# Reading an Interface Around an Exposed Phenylalanine

## The site and the starting binder

A phenylalanine on a surface helix is the most distinctive feature of this site. Its broad, flat, greasy ring offers a partner something to cover, and much of the binder gathers around it. The target is a NodB homology domain-containing protein from Hypocreomycetidae, and the sequence shown may be one domain of it.

Target sequence: MKSFLKAAVSTFLLVGTVAGAAIEDPVELFNRQASGVVIRQCTRPGVLALAYDDGPGQYTSQLVDILNNAGAKATLFLTGTLYGCIYNQQAAIKKAYNSGHQIASHTWTHPQNFGSLSTDGLKQEMQKVEQALVNIIGKKPAYMRPPYLATGGNVLPTMQQLGYKVITDDVDSGDWNGQSAQQSLQKFQQAGAGGNGHIPLMHETYASTVQTLTPALINWAKQNNLKLVTVADCLGNAGGAYQSGTFNGNGQNHC

The binder is a small protein of three helices, and it begins as follows.

Starting binder: QPMPLAELDRNLERLAEAAVEFLDILIRAAGMSYGEAKEQADEPAAYVLEQLRRAARVTPSEVERRYDRAFRRARREFLREQRRRRQ

Computed backbone of the complex, before any changes:
């Protein structure tokens, strides 16, 4: 085993609290440093981590009701402006968060060139979502899914700097590419209920995904004894869904 | 005022638990080999170890030895829990 204290000595990410302040929780500090990796599936069997991109939007509140009525938990990867301003959906986001669903980031504008942005451009895309979620639910997310699953260029180093786990998928529903809810369900059936649980790619912007596919997946999970959990929970990290610390809102309520 | 050694050990145990969980994510969810995953998990652990080493005023060798013991214990418990969940 190579000595790893050399790497720690050369890295100055510590803020100036070493000499006089209470020691930060070592687990929270570790989890913040342990980021910027690409994660595509769960670490344990018996779970399914339903995950929805591109909200909030017109179906977000209905999606949360469907999940709540089934006793399910899920993850929402939210944008700031893709299908309207995130602040226009504060009640739906609060309902999701207060019901135990995981709120995560899908960037501010969902830019087509996400993988080509500069470090500063990437930081702005993430930090605007962070500020909005602090204003709405008092939390900064610790999880993100990249627009178009783009992980090249500056993306992974920047997500590591910002403390994000980067989530892709191991089951593409195809809802974005013209697949019916039945065709999307077949993708899950082909992936199977055995082995480690799945993290799917789905979009809450489609009525069929919310109103038809989601109930079908709930039923499929019940038939196969799968628990519907958040992405953080399916990784054994339910307590790490949000970045540690206390964050103050700034009163902003518009984009 | 240096961190007491008992508190250092409690912090090292909690750090080790987090590192073992992250190691499992790297192997099972990110598809890494054990060696790659261990190397990558050691970087954030080393960052935290340096903070704890300074707070407790111990040598690098001493904190590494204490962490290695905590890590082995945490990994043993994690694997035992994983076997129970598969039963």
């Amino acid at each position: 085993m190579k000595s790893f204290l050399k790497a720690a000595v050369s890295t100055f990410l510590l803020v100036g609290t070493v000499a006089g302040a209470a020691i930060e929780d070592p687990v929270e500090l570790f989890n913040r440093q342990a980021s910027g990796v690409v994660i595509r599936q769960c670490t344990r069997p018996g779970v399914l981590a339903l995950a929805y991109d591109d909200g909030p939007g017109q179906y977000t509140s209905q999606l949360v009701d469907i999940l709540n009525n089934a006793g399910a938990k899920a993850t929402l990867f939210l944008t700031g402006t893709l299908y309207g301003c995130i602040y226009n959906q504060q009640a739906a986001i609060k309902k999701a968060y207060n019901s135990g669903h995981q709120i995560a980031s899908h960037t501010w504008t969902h830019p087509q060139n996400f993988g080509s942005l500069s470090t500063d451009g990437l930081k702005q895309e993430m930090q605007k979502v962070e500020q909005a979620l602090v204003n709405i639910i008092g939390k900064k997310p610790a999880y993100m899914r990249p627009p178009y699953l783009a992980t090249g260029g500056n993306v992974l180093p920047t997500m590591q700097q910002l403390g994000y786990k980067v989530i892709t998928d191991d089951v593409d529903s195809g809802d974005w590419n013209g697949q019916s809810a039945q065709q999307s369900l077949q993708k899950f059936q082909q992936a199977g209920a055995g082995g480690n649980g799945h993290i799917p790619l789905m979009h809450e912007t489609y009525a069929s995904t919310v109103q038809t596919l989601t109930p079908a997946l709930i039923n499929w999970a019940k038939q196969n004894n799968l628990k519907l959990v958040t992405v953080a929970d399916c990784l054994g990290n339910a307590g790490g869904a949000y970045q540690s610390g206390t964050f103050n809102g700034n009163g902003q309520n518009h984009c | 005022q240096p961190m007491p050694l008992a508190e250092l050990d409690r912090n090292l145990e909690r750090l080790a638990e987090a590192a073992v969980e992250f190691l499992d994510i790297l192997i099972r969810a990110a598809g890494m080999s054990y060696g790659e995953a261990k190397e990558q998990a050691d970087e954030p652990a080393a960052y935290v170890l340096e903070q704890l080493r300074r707070a407790a005023r111990v040598t690098p060798s001493e904190v590494e030895r204490r962490y290695d013991r905590a890590f082995r214990r945490a990994r043993r418990e994690f694997l035992r829990e994983q076997r129970r969940r598969r039963q």

The phenylalanine is the target's Phe30. In the starting complex, binder helix 1 lays Leu15, Ala18, Ala19 and Phe22 against it, while helix 2 adds Pro44, Ala45 and Val48. Further along helix 1, the binder's Ile25 rests on the target's Ile39, and its Arg14 forms a salt bridge with the target's Asp25. At another edge, the binder's Asp42, Ala46, Leu49 and Tyr67 surround the target's Phe4.

The structures and the verdicts on binding below all come from computation; none has been measured. Each design is compared with the reference, the best design so far. A design predicted to bind better becomes the new reference; otherwise its replacements are dropped.

## Ile23, Phe30 and Gln33

The first design carries Met3Lys/Leu15Tyr/Tyr47Met. This replacement is predicted to reduce affinity for the target, so the starting binder remains the reference. In that reference, the binder's Met3, in the loop before helix 1, touches the target's Ile23; Leu15 lies on Phe30; and Tyr47, on helix 2, covers Gln33. The new side chains cannot be placed reliably, so their contacts are unknown. One plausible cost is Met3Lys, which brings a charge to a spot where an apolar side chain met apolar Ile23.

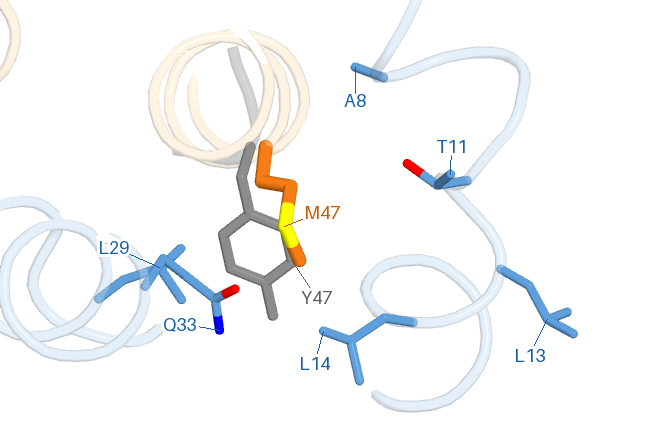
Close-up of Tyr47Met on the binder, with the old side chain in gray, the new one in orange and the target's residues, including Leu29 and Gln33, in blue. Throughout, dashed lines are the polar contacts of just the one model drawn; a bond that most other predictions lack is treated as absent in the text.

What is modeled next is Glu21Tyr/Val48Met, and it appears to impair binding to the target. The reference is unchanged. The binder's Glu21, on helix 1, only grazes the target's Gly236, whereas Val48, on helix 2, nestles among Pro26, Leu29 and Phe30. No dependable position emerges for either new side chain. Methionine is as apolar as valine but longer, and it may fit less neatly among those target residues; the tyrosine's share of the effect cannot be separated.

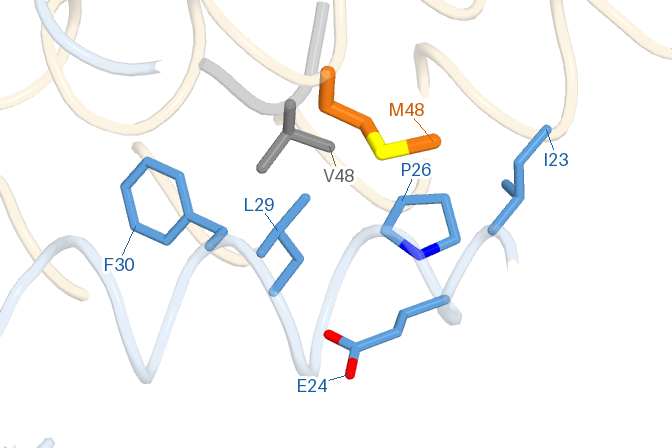
Close-up of Val48Met on the binder, near the target's Pro26, Leu29 and Phe30.

With Phe22His/Ala55Ile, the binder's predicted grip on the target neither tightens nor loosens appreciably, and the reference is kept as it was. Phe22, on helix 1, packs against the target's Phe30, Ala34 and Val37. His22 keeps the first two contacts and loses Val37, but its side chain hydrogen-bonds to the backbone of Ala34. On helix 2, Ile55 stays against Ile23, as Ala55 did. The new polar contact may roughly repay the lost apolar one.

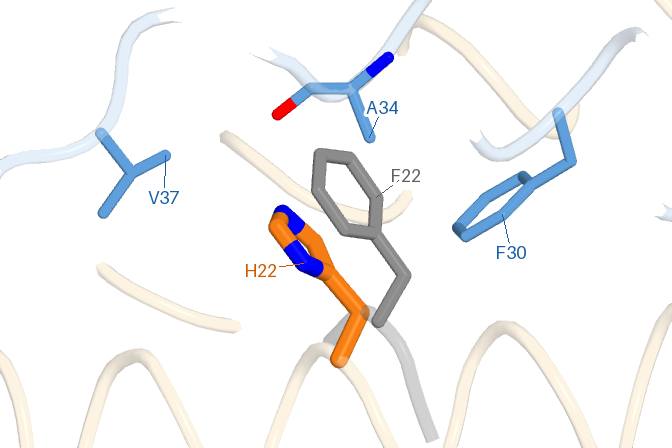
Close-up of Phe22His on the binder, with the target's Phe30, Ala34 and Val37.

## The Gln33 edge of helix 2

After Pro44Ala/Tyr47Ile, the binder is predicted to bind much tighter, and this design becomes the reference with both replacements carried forward. Ala44 keeps the contacts of Pro44 with the target's Phe30, Gln33 and Ala34. Tyr47 touched only Gln33; Ile47 also reaches the target's Phe12 and Leu29. Elsewhere, the side chain of the binder's Arg28 now hydrogen-bonds to the backbone of Thr43, and Gln51 packs on Ile23 while its side chain hydrogen-bonds to the backbone of Glu24. An apolar isoleucine plausibly suits Phe12 and Leu29, though the two replacements arrive together and neither can claim the gain.

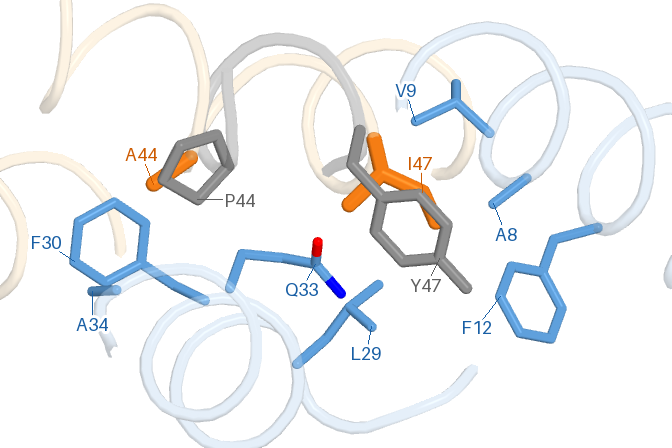
Close-up of Tyr47Ile and Pro44Ala on the binder, around the target's Phe12, Leu29, Phe30, Gln33 and Ala34.

## Phe30 and Val37

The complex formed by the target and the binder bearing Gln1Met/Leu15Arg/Phe22Val is predicted to be much looser than with the reference, which therefore stands. The binder's Gln1 scarcely meets the target's Ala19 and Gly20. Leu15 and Phe22 matter more to the modeled surface: both cover Phe30, and Phe22 also reaches Ala34 and Val37. The new contacts cannot be read with confidence. A likely contributor is Leu15Arg, which sets a charged side chain where an apolar one faced the ring of Phe30.

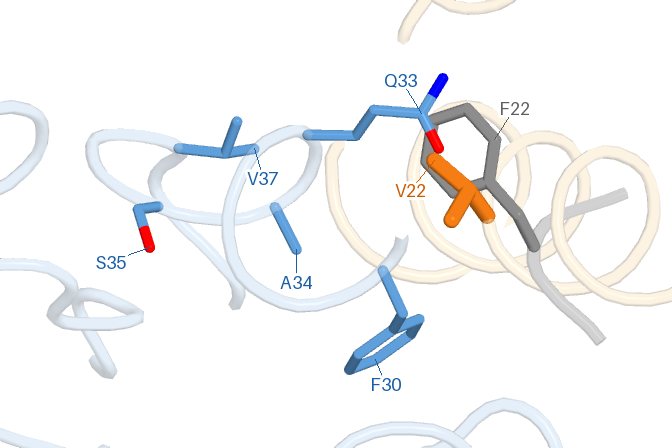
Close-up of Phe22Val on the binder, facing the target's Phe30, Ala34 and Val37.

## The Ile39 surface

Should the binder carry Ile25Ser/Gln40Met/Glu50Asn, its predicted affinity for the target will fall steeply. The reference is retained. Ile25, toward the end of helix 1, packs on the target's Ile39, Thr43 and Leu235. Gln40 has only a marginal contact with Val37, and Glu50 has no lasting contact with the target. The model does not settle where the new side chains go. Serine is smaller and more polar than isoleucine, so it probably covers Ile39 and Leu235 poorly.

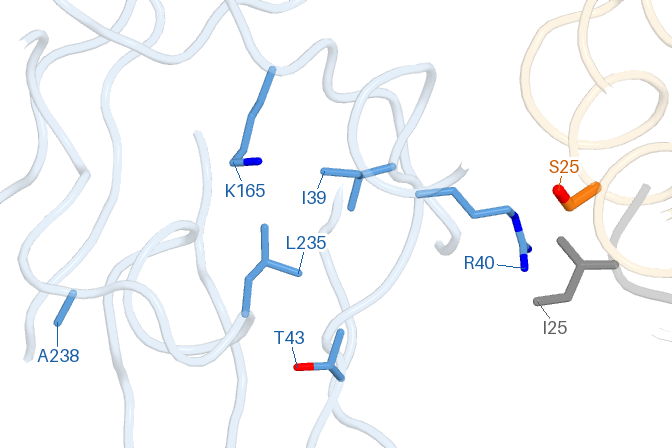
Close-up of Ile25Ser on the binder, beside the target's Ile39, Thr43 and Leu235.

The next design is Gln1Phe/Ile25Val/Ala30Lys, a replacement predicted to reduce affinity for the target greatly; none of it is kept. Gln1 and Ala30 make only faint contacts in the reference, the latter with the target's Val38, while Ile25 holds its place against Ile39, Thr43 and Leu235. Again the new contacts are uncertain. Valine stays apolar but is smaller than isoleucine, and may fill this part of the surface less completely. The changes at the other positions could also contribute.

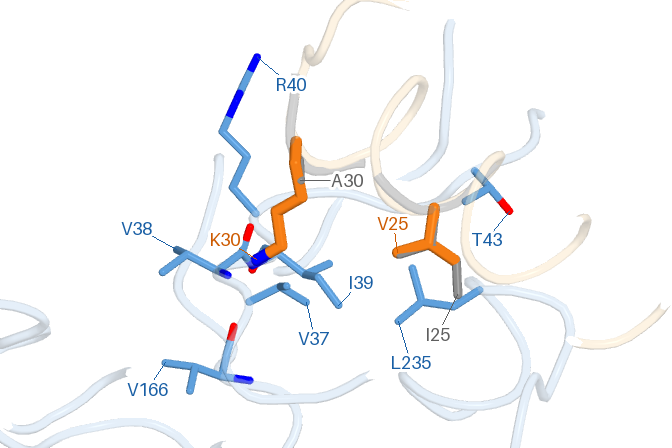
Close-up of Ile25Val and Ala30Lys on the binder, laid onto the earlier design's pose, with the target's Val38, Ile39, Thr43 and Leu235.

## Ala19 against Phe30

What is modeled in this case is Ala19Leu/Phe78Leu, and it appears to impair binding to the target severely. The reference does not change. Ala19, on helix 1, lies against the target's Phe30, and so does Leu19. Phe78, on helix 3, has no steady contact with the target before or after. The contacts therefore do not explain the result. The larger leucine may crowd the approach to Phe30, but a disturbance from Phe78Leu within the binder is equally open.

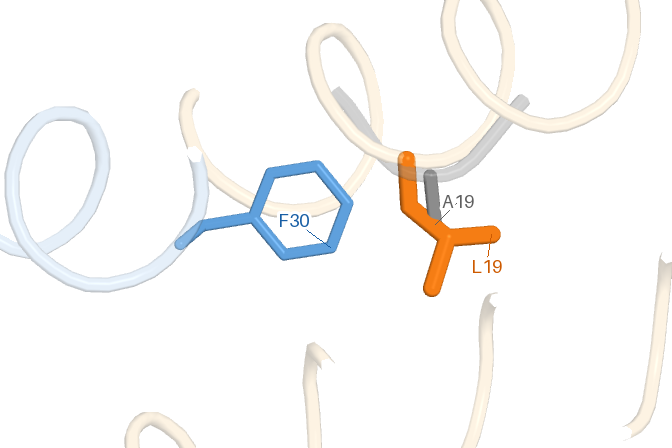
Close-up of Ala19Leu on the binder, against the target's Phe30.

## Ile39 and Gln33 together

The predicted grip of the Ile25Leu/Ile47Tyr design on the target loosens markedly, leaving the reference in place. Leu25 keeps Ile39 and Leu235 but loses Thr43. Tyr47 still touches the target's Phe12, Leu29 and Gln33, just as Ile47 does. The binder's Gln51, however, gives up its packing on Ile23 and Glu24 and its hydrogen bond to the backbone of Glu24. Tyrosine's polar hydroxyl may sit less comfortably than isoleucine near Phe12 and Leu29, although the pair leaves the two positions unseparated.

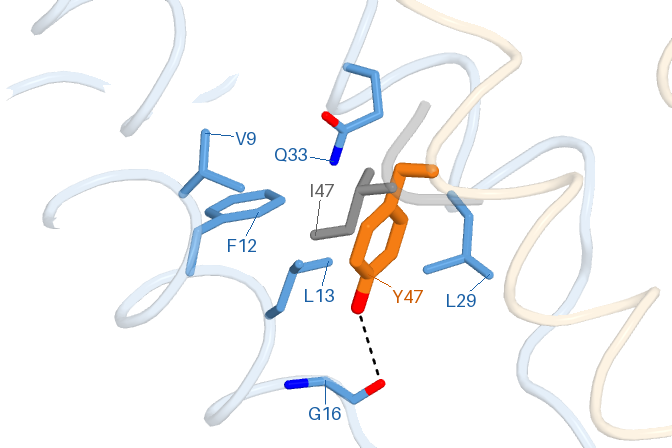
Close-up of Ile47Tyr on the binder, near the target's Phe12, Leu29 and Gln33.

## Pro26 and its neighbors

After Arg14Phe/Asp24Ser/Ala45Leu, the binder is expected to have a looser hold on the target, and the reference stays. Arg14, on helix 1, pairs with the target's Asp25 and packs on Val27; Phe14 lies on Ser10 instead. Ser24 retains the slight touch of Asp24 on Thr43, and Leu45 still meets Phe30. The whole binder shifts, bringing its Leu52 against Pro26. A large apolar ring is a poor match for polar Ser10, which may be part of the cost.

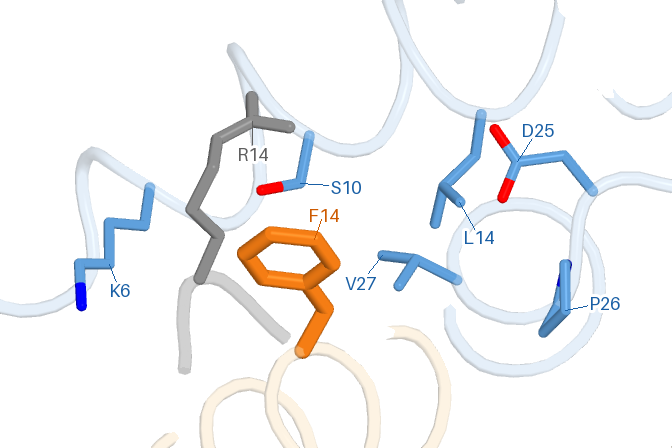
Close-up of Arg14Phe on the binder, with the target's Ser10, Asp25 and Val27.

The complex formed by the target and the binder bearing Asn11His/Arg14Ala/Leu15Ile is predicted to be tighter than with the reference. This design takes over as the reference, and all its replacements are carried forward. His11 stays on the target's Pro26, as Asn11 did. Ala14 gives up the salt bridge with Asp25 and makes only slight contact with Val27. Ile15 keeps Phe30 and adds Pro26, while the binder's Glu64, on helix 3, gains packing on Ser3. The added apolar contact at Pro26 may outweigh the lost charge pair, but the contributions are not isolated.

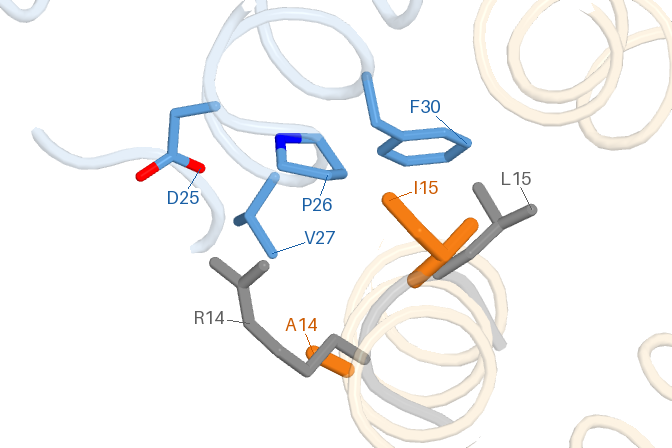
Close-up of Leu15Ile and Arg14Ala on the binder, near the target's Asp25, Pro26, Val27 and Phe30.

Should the binder carry Ile15Leu/Val20Gly/Phe78Leu, its predicted affinity for the target will fall sharply, so the reference is untouched. Leu15 keeps Phe30 but loses Pro26. His11 gains contact with the target's Ile23, while Glu64 loses both its packing on Ser3 and its hydrogen bond to it. Neither Val20 nor Phe78 steadily touches the target, before or after replacement. The lost contacts fit the direction of the result, but changes inside the binder could also be responsible.

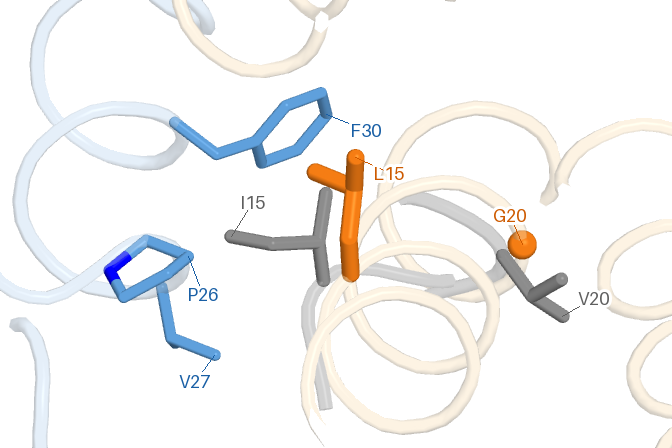
Close-up of Ile15Leu and Val20Gly on the binder, with the target's Pro26, Val27 and Phe30.

## Ala19 in the new setting

Ala19Leu/Phe78Leu returns, now on the updated reference, and this replacement is predicted to reduce affinity for the target substantially. The reference remains. Leu19 again keeps the contact with the target's Phe30, and position 78 again lacks a steady one. This time Glu64 loses its packing and hydrogen bond with Ser3. Extra bulk at position 19 remains a reasonable suspect, but the same pair of changes cannot tell the two positions apart.

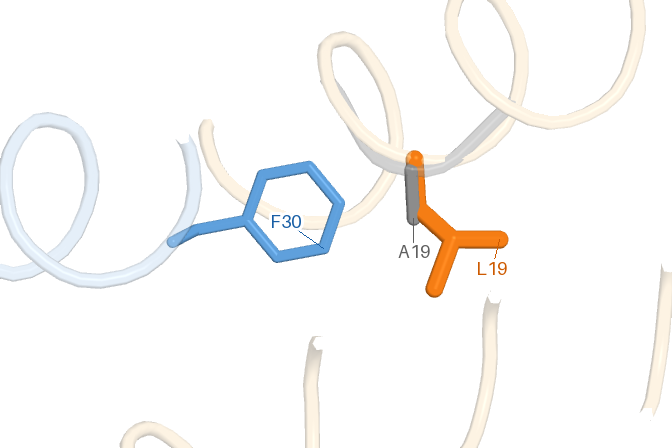
Close-up of Ala19Leu on the binder in the updated reference, against the target's Phe30.

## The Phe4 and Leu5 patch

What is modeled here is Leu49Trp/Pro60Leu, and it appears to impair binding to the target. The reference is kept. Leu49, on helix 2, packs on the target's Phe4 and Leu5, and Pro60, on helix 3, packs on Leu5. Neither Trp49 nor Leu60 keeps a steady contact with the target. Ile15 also loses Phe30, and Glu64 loses Ser3. Tryptophan is much larger than leucine and may not fit the space beside Phe4 and Leu5.

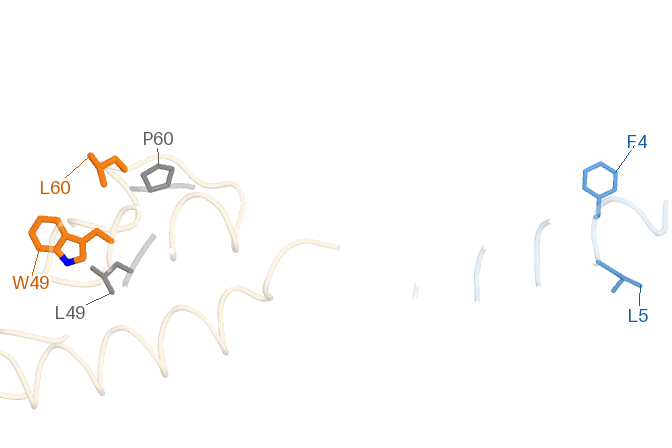
Close-up of Leu49Trp and Pro60Leu on the binder, beside the target's Phe4 and Leu5.

## The finished complex

The overall best is the last reference, which combines Asn11His, Arg14Ala, Leu15Ile, Pro44Ala and Tyr47Ile. Its predicted improvement over the starting binder is large.

Final binder: QPMPLAELDRHLEAIAEAAVEFLDILIRAAGMSYGEAKEQADEAAAIVLEQLRRAARVTPSEVERRYDRAFRRARREFLREQRRRRQ

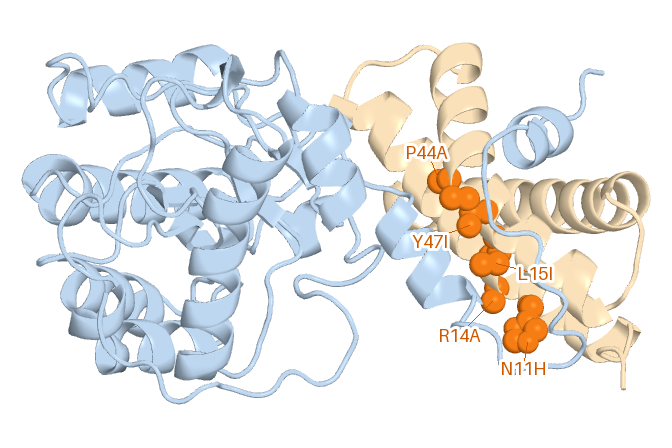
The whole final complex, with the target in pale blue, the binder in pale orange and the side chains that differ from the start as orange spheres.

## What this target wants from a binder

The predictions favor an apolar surface shaped closely around the target's Phe30. On the binder, Ile15, Ala18, Ala19, Phe22, Ala44, Ala45 and Val48 supply it. Position 15 favors isoleucine, which also reaches Pro26; designs with tyrosine, arginine or leucine introduced there do worse, always alongside other changes. Position 22 suits an aromatic ring: histidine roughly holds level with phenylalanine, while valine appears only in a much weaker combination. Small residues look sensible at 19 and 44, though the evidence against leucine at 19 is tied to Phe78Leu.

Farther along helix 1, position 25 favors isoleucine against Ile39, Thr43 and Leu235. Serine, valine and leucine all appear in much weaker designs, but never alone. Nearby, backbone hydrogen bonds from the binder's Arg28 and Ala29 to the target's Gln41 and Arg40 help anchor the modeled helix.

On helix 2, Ile47 belongs to a strongly favored design, yet its contacts are not among the confident ones in the final complex, so its role is less certain. Leu49 and Pro60 suit the apolar patch at Phe4 and Leu5, while Glu64 offers a polar partner to Ser3.

The main things to avoid are charge against Phe30, polar or undersized side chains at Ile39, and bulky replacements where the fit is already close. The salt bridge to Asp25 seems dispensable, since the final binder lacks it. These remain modeled preferences, and where changes came together, testing them singly would show which ones matter.